Minibinder designs against cytochrome c oxidase subunit 12

The target was mitochondrial cytochrome c oxidase subunit 12.

Target sequence: MSEQEDQEAPKQFTFGTVGFDARFPNTNQTKHCFQSYIDYFRCIKAKGEDFVPCKQFWHAYQSLCPMEWVERWDEQRENGTFPAPI

Starting binder: SRMEELRRIVRRHIPKFERLREEAAGNPKLARIYARIIKTMEKLLKTEDDERILIRLHYIGRLMRRAIRAAGGNSGEVRRVVEEFVEEVERLQ

Co-folded model of the target and the binder:
Amino acid sequence: MSEQEDQEAPKQFTFGTVGFDARFPNTNQTKHCFQSYIDYFRCIKAKGEDFVPCKQFWHAYQSLCPMEWVERWDEQRENGTFPAPI
Amino acid sequence: SRMEELRRIVRRHIPKFERLREEAAGNPKLARIYARIIKTMEKLLKTEDDERILIRLHYIGRLMRRAIRAAGGNSGEVRRVVEEFVEEVERLQ
């Protein structure tokens, strides 16, 4: 976990988890994270990767989801074992 | 521009991941991760939309973390290659 440094110009190339707190126990945020992840991949499958409105879902799940969950879900999608329809 | 600098960094690193993939022939899971890194880097180089480039770059970062874990106790070389890539990219900020 880390405190990314601050602030000046926009930071587009950061690889670490953005500001997530290890105490992320809120069940509603967990569902919002998961739904945003699903919505992104459903959106780009239906509309194409360049469809601008899909990006709202990407930004949401990047902001809400712990990186370890996203890594696991990426692997599950690649392997065909993801637990929801995409 | 920063995107052209990013493309140059990515282009320089593709051969390094190709060599890593060849060396991982005895570890099929790891070799597949390297193949996906290479493919995503190649897609990034063909991408014109800046935000789409950044989305692909984030995915590359996650794949690199997965590769390091899959390499296990034999991760020294991939860590070095990954650390070099990340350091070069982060200097663009």

All structures were computed rather than measured, as was every judgment of whether a substitution strengthened, weakened or preserved binding.

E51->Q, in the binder's third helix, was predicted to be unfavorable. The glutamate had rested against target K55 and hydrogen-bonded to target H59, whereas the variant could not be placed reliably on the target. Glutamine can still form hydrogen bonds, so the negative charge beside the lysine may have been what mattered. The starting binder remained the working design.

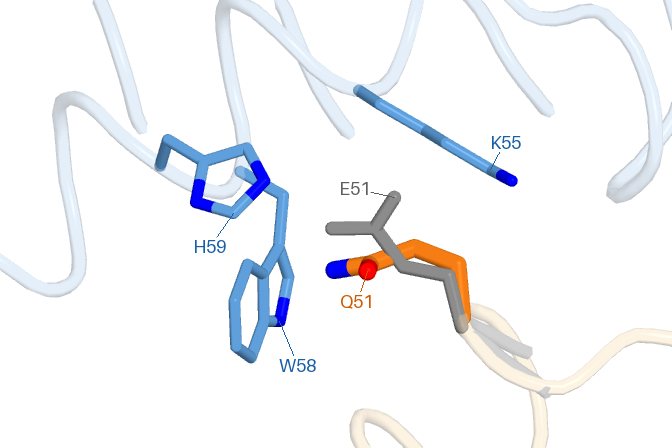
E51->Q overlaid on the earlier pose near target K55, W58 and H59, with the old side chain gray, the new one orange and target residues blue. The close-ups each come from a single predicted structure, whose polar contacts are dashed; a bond that most other predictions lack is treated as absent in the text.

R52->L, one position along, was evaluated, and the computed verdict was strongly beneficial. The arginine had formed a salt bridge with target E49, while the leucine only grazed target E49, D50 and K55. These contacts did not explain the gain, though removing a positive charge near target K55 may have helped. This became the working design.

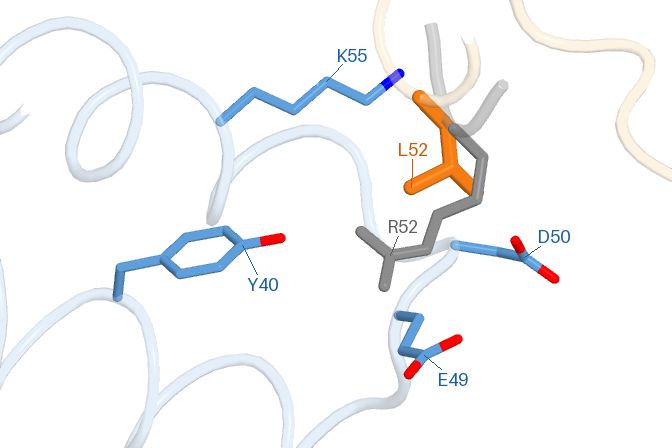
R52->L beside target Y40, E49, D50 and K55.

As for K16->L/R32->K/L44->I/H58->N, the binder ended up binding better in the model. Only position 58, in the third helix, had steady target contact. Histidine there had hydrogen-bonded to the backbone of target T14 and lain against target W58 and Q62. The smaller asparagine stayed against both, added target F13 and hydrogen-bonded to Q62. It may have fitted this site better, but its effect was not isolated. All four substitutions were carried forward.

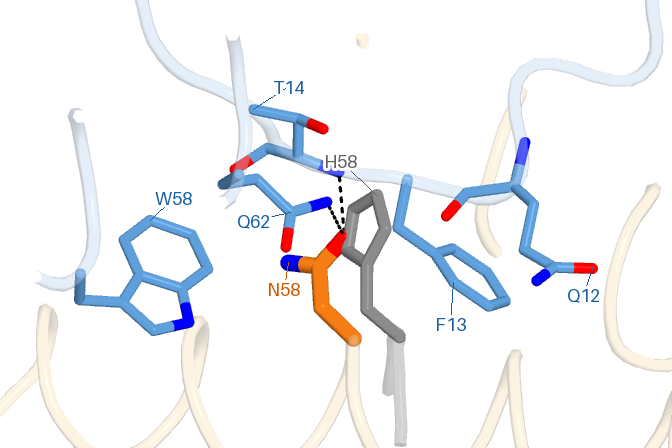
H58->N among target F13, T14, W58 and Q62.

Following L54->N, the binder was expected to hold the target much less tightly. This third-helix leucine had packed against target F15, but asparagine merely brushed target Q12 and F13. The binder shifted position, and its R65 stopped packing against target E71. A polar amide was probably a poor partner for the target's aromatic loop, and L54 was retained.

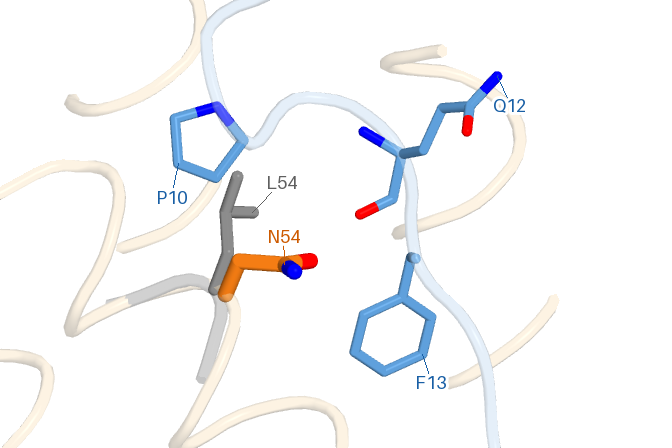
L54->N near target P10, Q12 and F13, with the old binder overlaid on the new pose.

The E88->R change, in the fourth helix, helped predicted binding. Neither side chain touched the target consistently, and binder R65 lost its packing against target E71, so the contacts offered no explanation. An overall charge effect is conceivable, given the target's many acidic residues. R88 joined the working design.

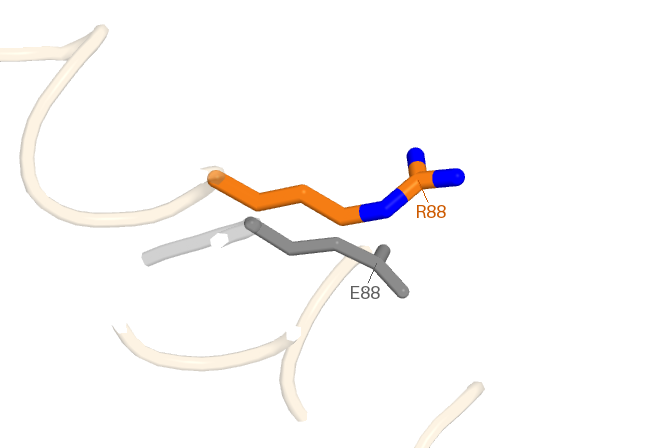
E88->R, with no target residue close enough to be drawn.

Taken on its own, R65->K appeared to disfavor binding in the prediction. This third-helix arginine had lain against target A9 and M67 and formed a salt bridge with target E71. Lysine kept A9 and the bridge but packed against E71 in place of M67, and binder R69 lost its own bridge to E71. New contacts from binder L92 and Q93 to the target's phenylalanines evidently did not compensate. Arginine's broader head group may have suited the site better, and it stayed.

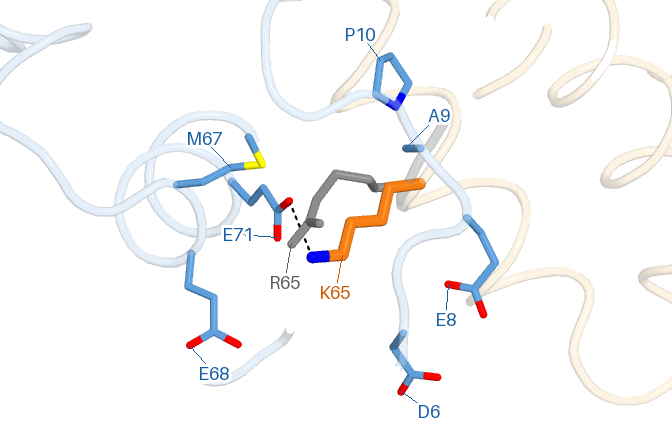
R65->K near target A9, P10, M67, E68 and E71.

R8->A/R36->L/K46->V was computed to be favorable. Positions 8 and 46 had no lasting target contact before or after. At position 36, in the second helix, leucine gave up the arginine's salt bridge to target E78 but still packed against that residue. Meanwhile, binder K32 gained a hydrogen bond to target N79, and binder R65 and R66 settled against target E71. The bridge was apparently dispensable, although no one substitution could be credited. All three entered the working design.

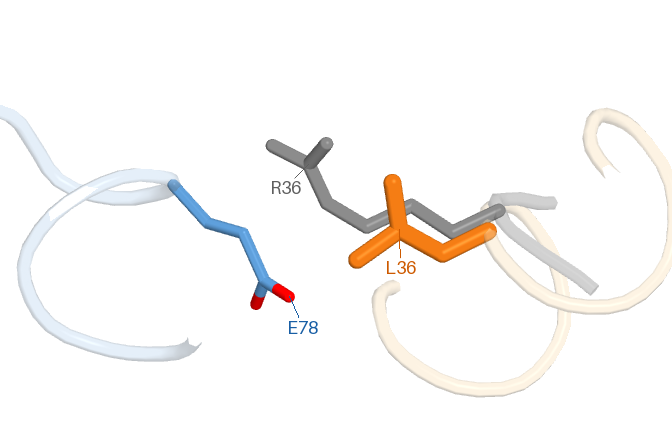
R36->L beside target E78.

R65->K was evaluated again on this new background, and the predicted verdict was strongly detrimental. The arginine now spanned target P10, M67 and E71, with a salt bridge to E71. Lysine made only glancing contact with M67 and E71, and binder R66 no longer packed against E71. Both comparisons suggested that positive charge alone was not enough here, and R65 was kept.

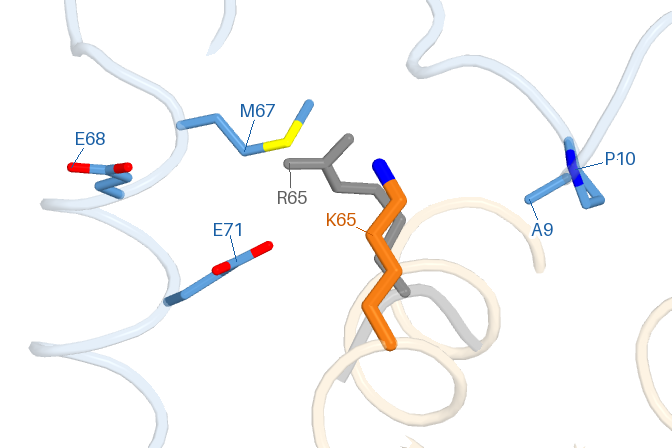
R65->K among target P10, M67, E68 and E71.

As for I55->L/L57->E/Q93->P, the modelled binder ended up binding far worse. In the third helix, L55 kept the isoleucine's contact with target W58 and added target Y40, but E57 lost the leucine's contact with target F13. At the binder's C-terminus, proline lost the glutamine's hydrogen bonds to target T14 and the F15 backbone, along with its packing on F15. Binder R2, M3 and L54 also lost contacts with this loop. A weakened hold on the loop was a plausible cause, though the substitutions were not separated. None was adopted.

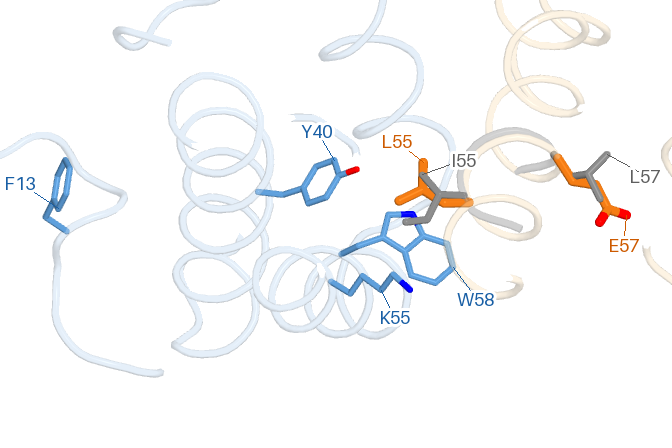
I55->L and L57->E near target F13, Y40, K55 and W58.

Following K32->N/R66->Y/R69->N/F85->M, the binder was predicted to bind much less tightly, and no dependable arrangement of the complex emerged. Binder K32 had hydrogen-bonded to target N79, while the third-helix R66 and R69 had formed salt bridges with target E78 and E71, respectively. Binder F85, in the fourth helix, had scarcely reached target F13. Removing so much positive charge opposite an acidic helix may have been responsible. The working design was unchanged.

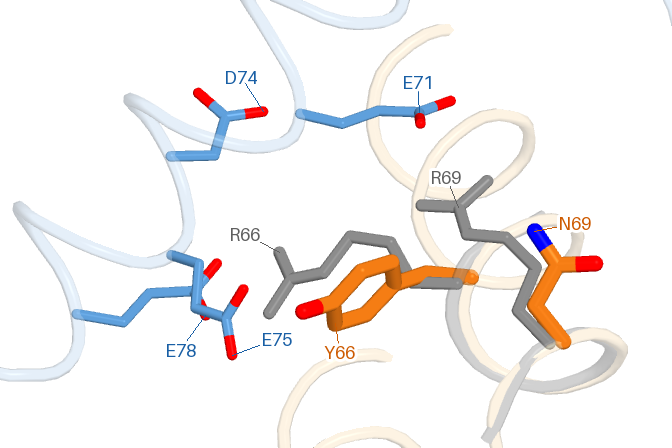
R66->Y and R69->N overlaid on the earlier pose near target E71, D74, E75 and E78.

The R66->H change hurt predicted binding severely and left the binder's placement uncertain. Arginine had stretched along target E71 and E75 to pair with E78. Histidine is shorter and mostly uncharged at neutral pH, so it probably could not do the same. R66 stayed.

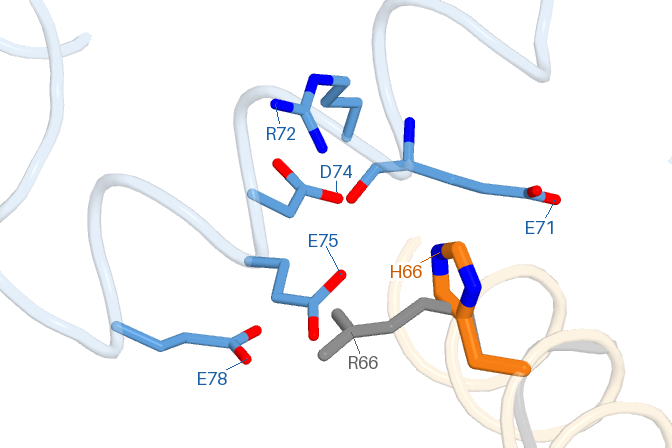
R66->H overlaid on the earlier pose beside target E71, D74, E75 and E78.

Taken together, I55->A/I68->V/E90->R appeared to disfavor modelled binding strongly. Positions 68 and 90, in the third and fourth helices, made no steady target contact in either form. A55 still touched target W58, but binder E51 stopped packing against target H59, L54 left target T14, and N58 lost its hydrogen bond to target Q62. The small alanine may have loosened the fit around the tryptophan, although effects from the other two substitutions could not be excluded. The set was dropped.

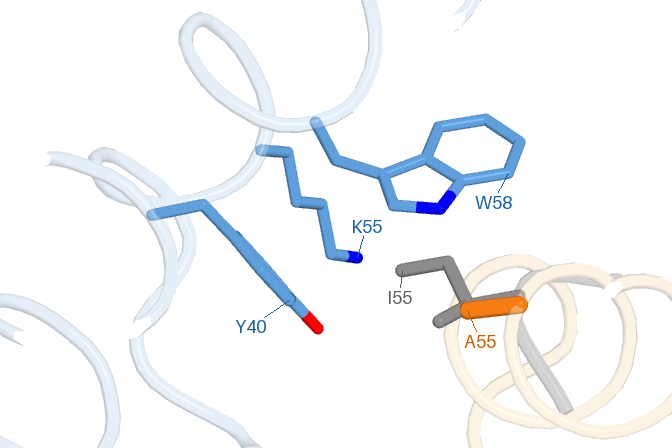
I55->A beside target Y40, K55 and W58.

K29->R/R66->H/Q93->M was predicted to be highly unfavorable, with no trustworthy model of the complex. In the working design, the second-helix K29 formed a salt bridge with target E75, R66 paired with target E78, and Q93 hydrogen-bonded to target T14 and F15. Since R66->H alone had given a similar result, little could be learned about the other two substitutions. None was kept.

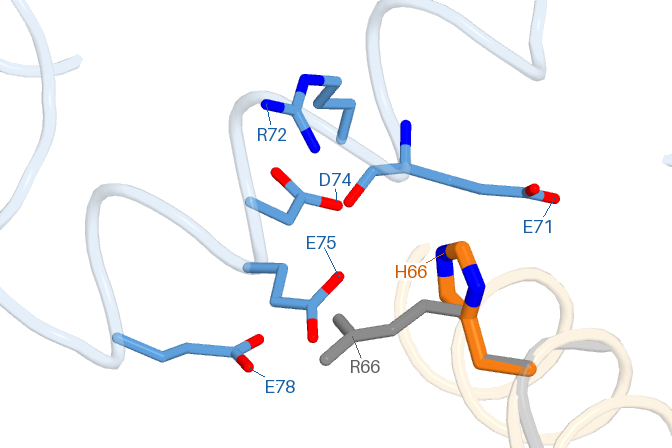
R66->H overlaid on the earlier pose near target E71, E75 and E78.

R62->Y was evaluated, and the computed verdict was strongly detrimental. This third-helix arginine had lain across target M67, V70 and E71 and formed a salt bridge with target D74. The tyrosine variant had no well-defined position on the target. A rigid, neutral ring presumably could not replace a flexible chain with a charged tip, and R62 remained.

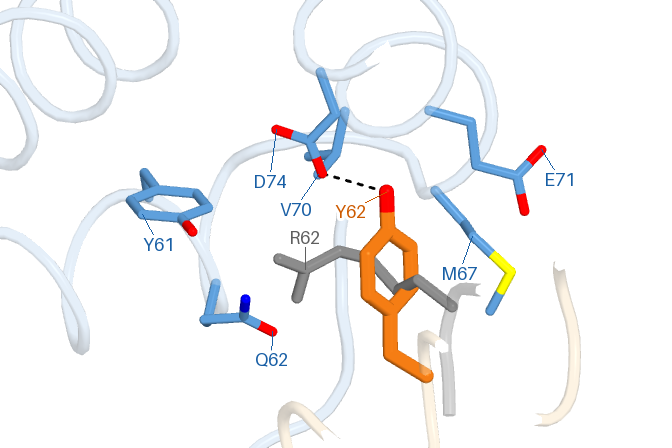
R62->Y overlaid on the earlier pose near target M67, V70, E71 and D74.

As for L36->F, the binder ended up binding much worse in the model. Both side chains packed against target E78, and binder K43 even gained a salt bridge to target E49, so the contacts did not account for the loss. The rigid ring may have fitted less well than the flexible leucine or the earlier arginine. L36 was retained.

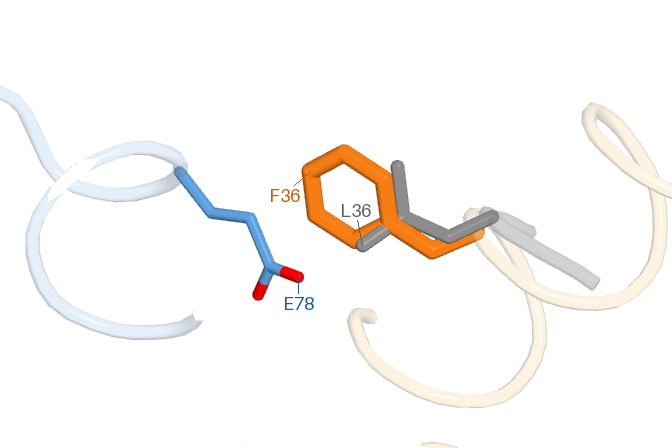
L36->F beside target E78.

Following L54->Q, the binder was expected to bind far less tightly. By now the leucine sat against target F13, T14 and W58, whereas glutamine only skimmed target F15. The binder moved, its R2 and M3 lost contact with target F15, and its R65 stopped packing against target E71, although its K43 gained a bridge to target E49. As with asparagine, a polar side chain seemed ill suited to this aromatic site. L54 stayed.

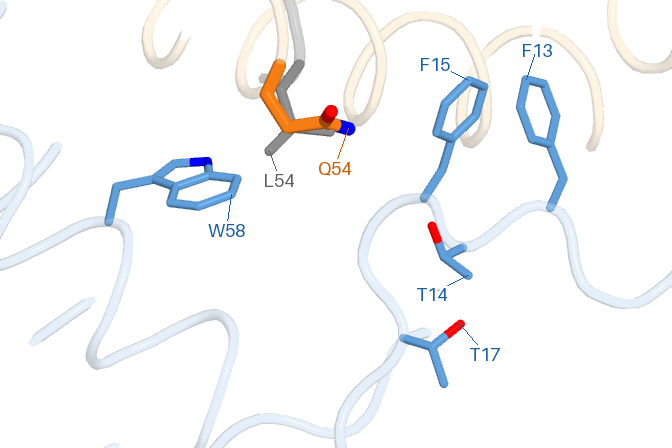
L54->Q among target F13, T14, F15 and W58.

The best design overall carried R8->A/K16->L/R32->K/R36->L/L44->I/K46->V/R52->L/H58->N/E88->R. It was predicted to bind far better than the starting binder, with a confidently modelled interface.

Best design: SRMEELRAIVRRHIPLFERLREEAAGNPKLAKIYALIIKTMEKILVTEDDELILIRLNYIGRLMRRAIRAAGGNSGEVRRVVEEFVERVERLQ

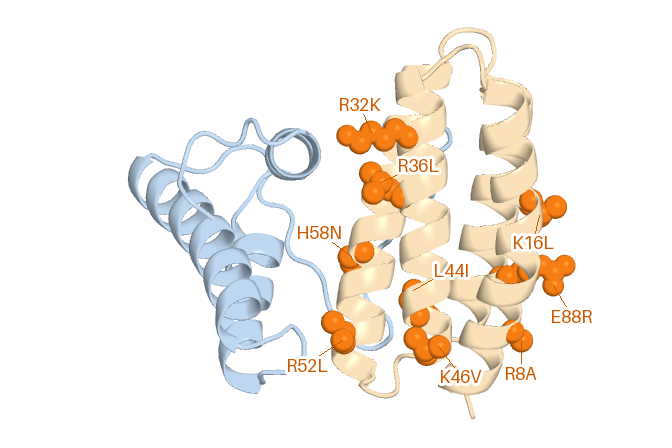
The whole complex, with the target pale blue, the binder pale orange and side chains that differ from the start shown as orange spheres.

The predictions favored a binder whose third helix offered nonpolar side chains to the target's aromatic residues and arginines to its acidic helix. Around target F13, F15 and W58, the clearest preference was for leucine at binder position 54. Binder I55, L57, N58 and Q93 also lined this region, though they were changed only in combinations. Across target E71, D74 and E78, the models favored arginine at binder positions 62, 65 and 66, supported by R69. Near target K55 and E49, they favored glutamate at binder position 51 and leucine over arginine at 52, so a salt bridge was not always worth keeping. Predicted binding suffered with polar amides at 54, glutamine at 51, tyrosine at 62, lysine at 65, histidine at 66 and phenylalanine at 36.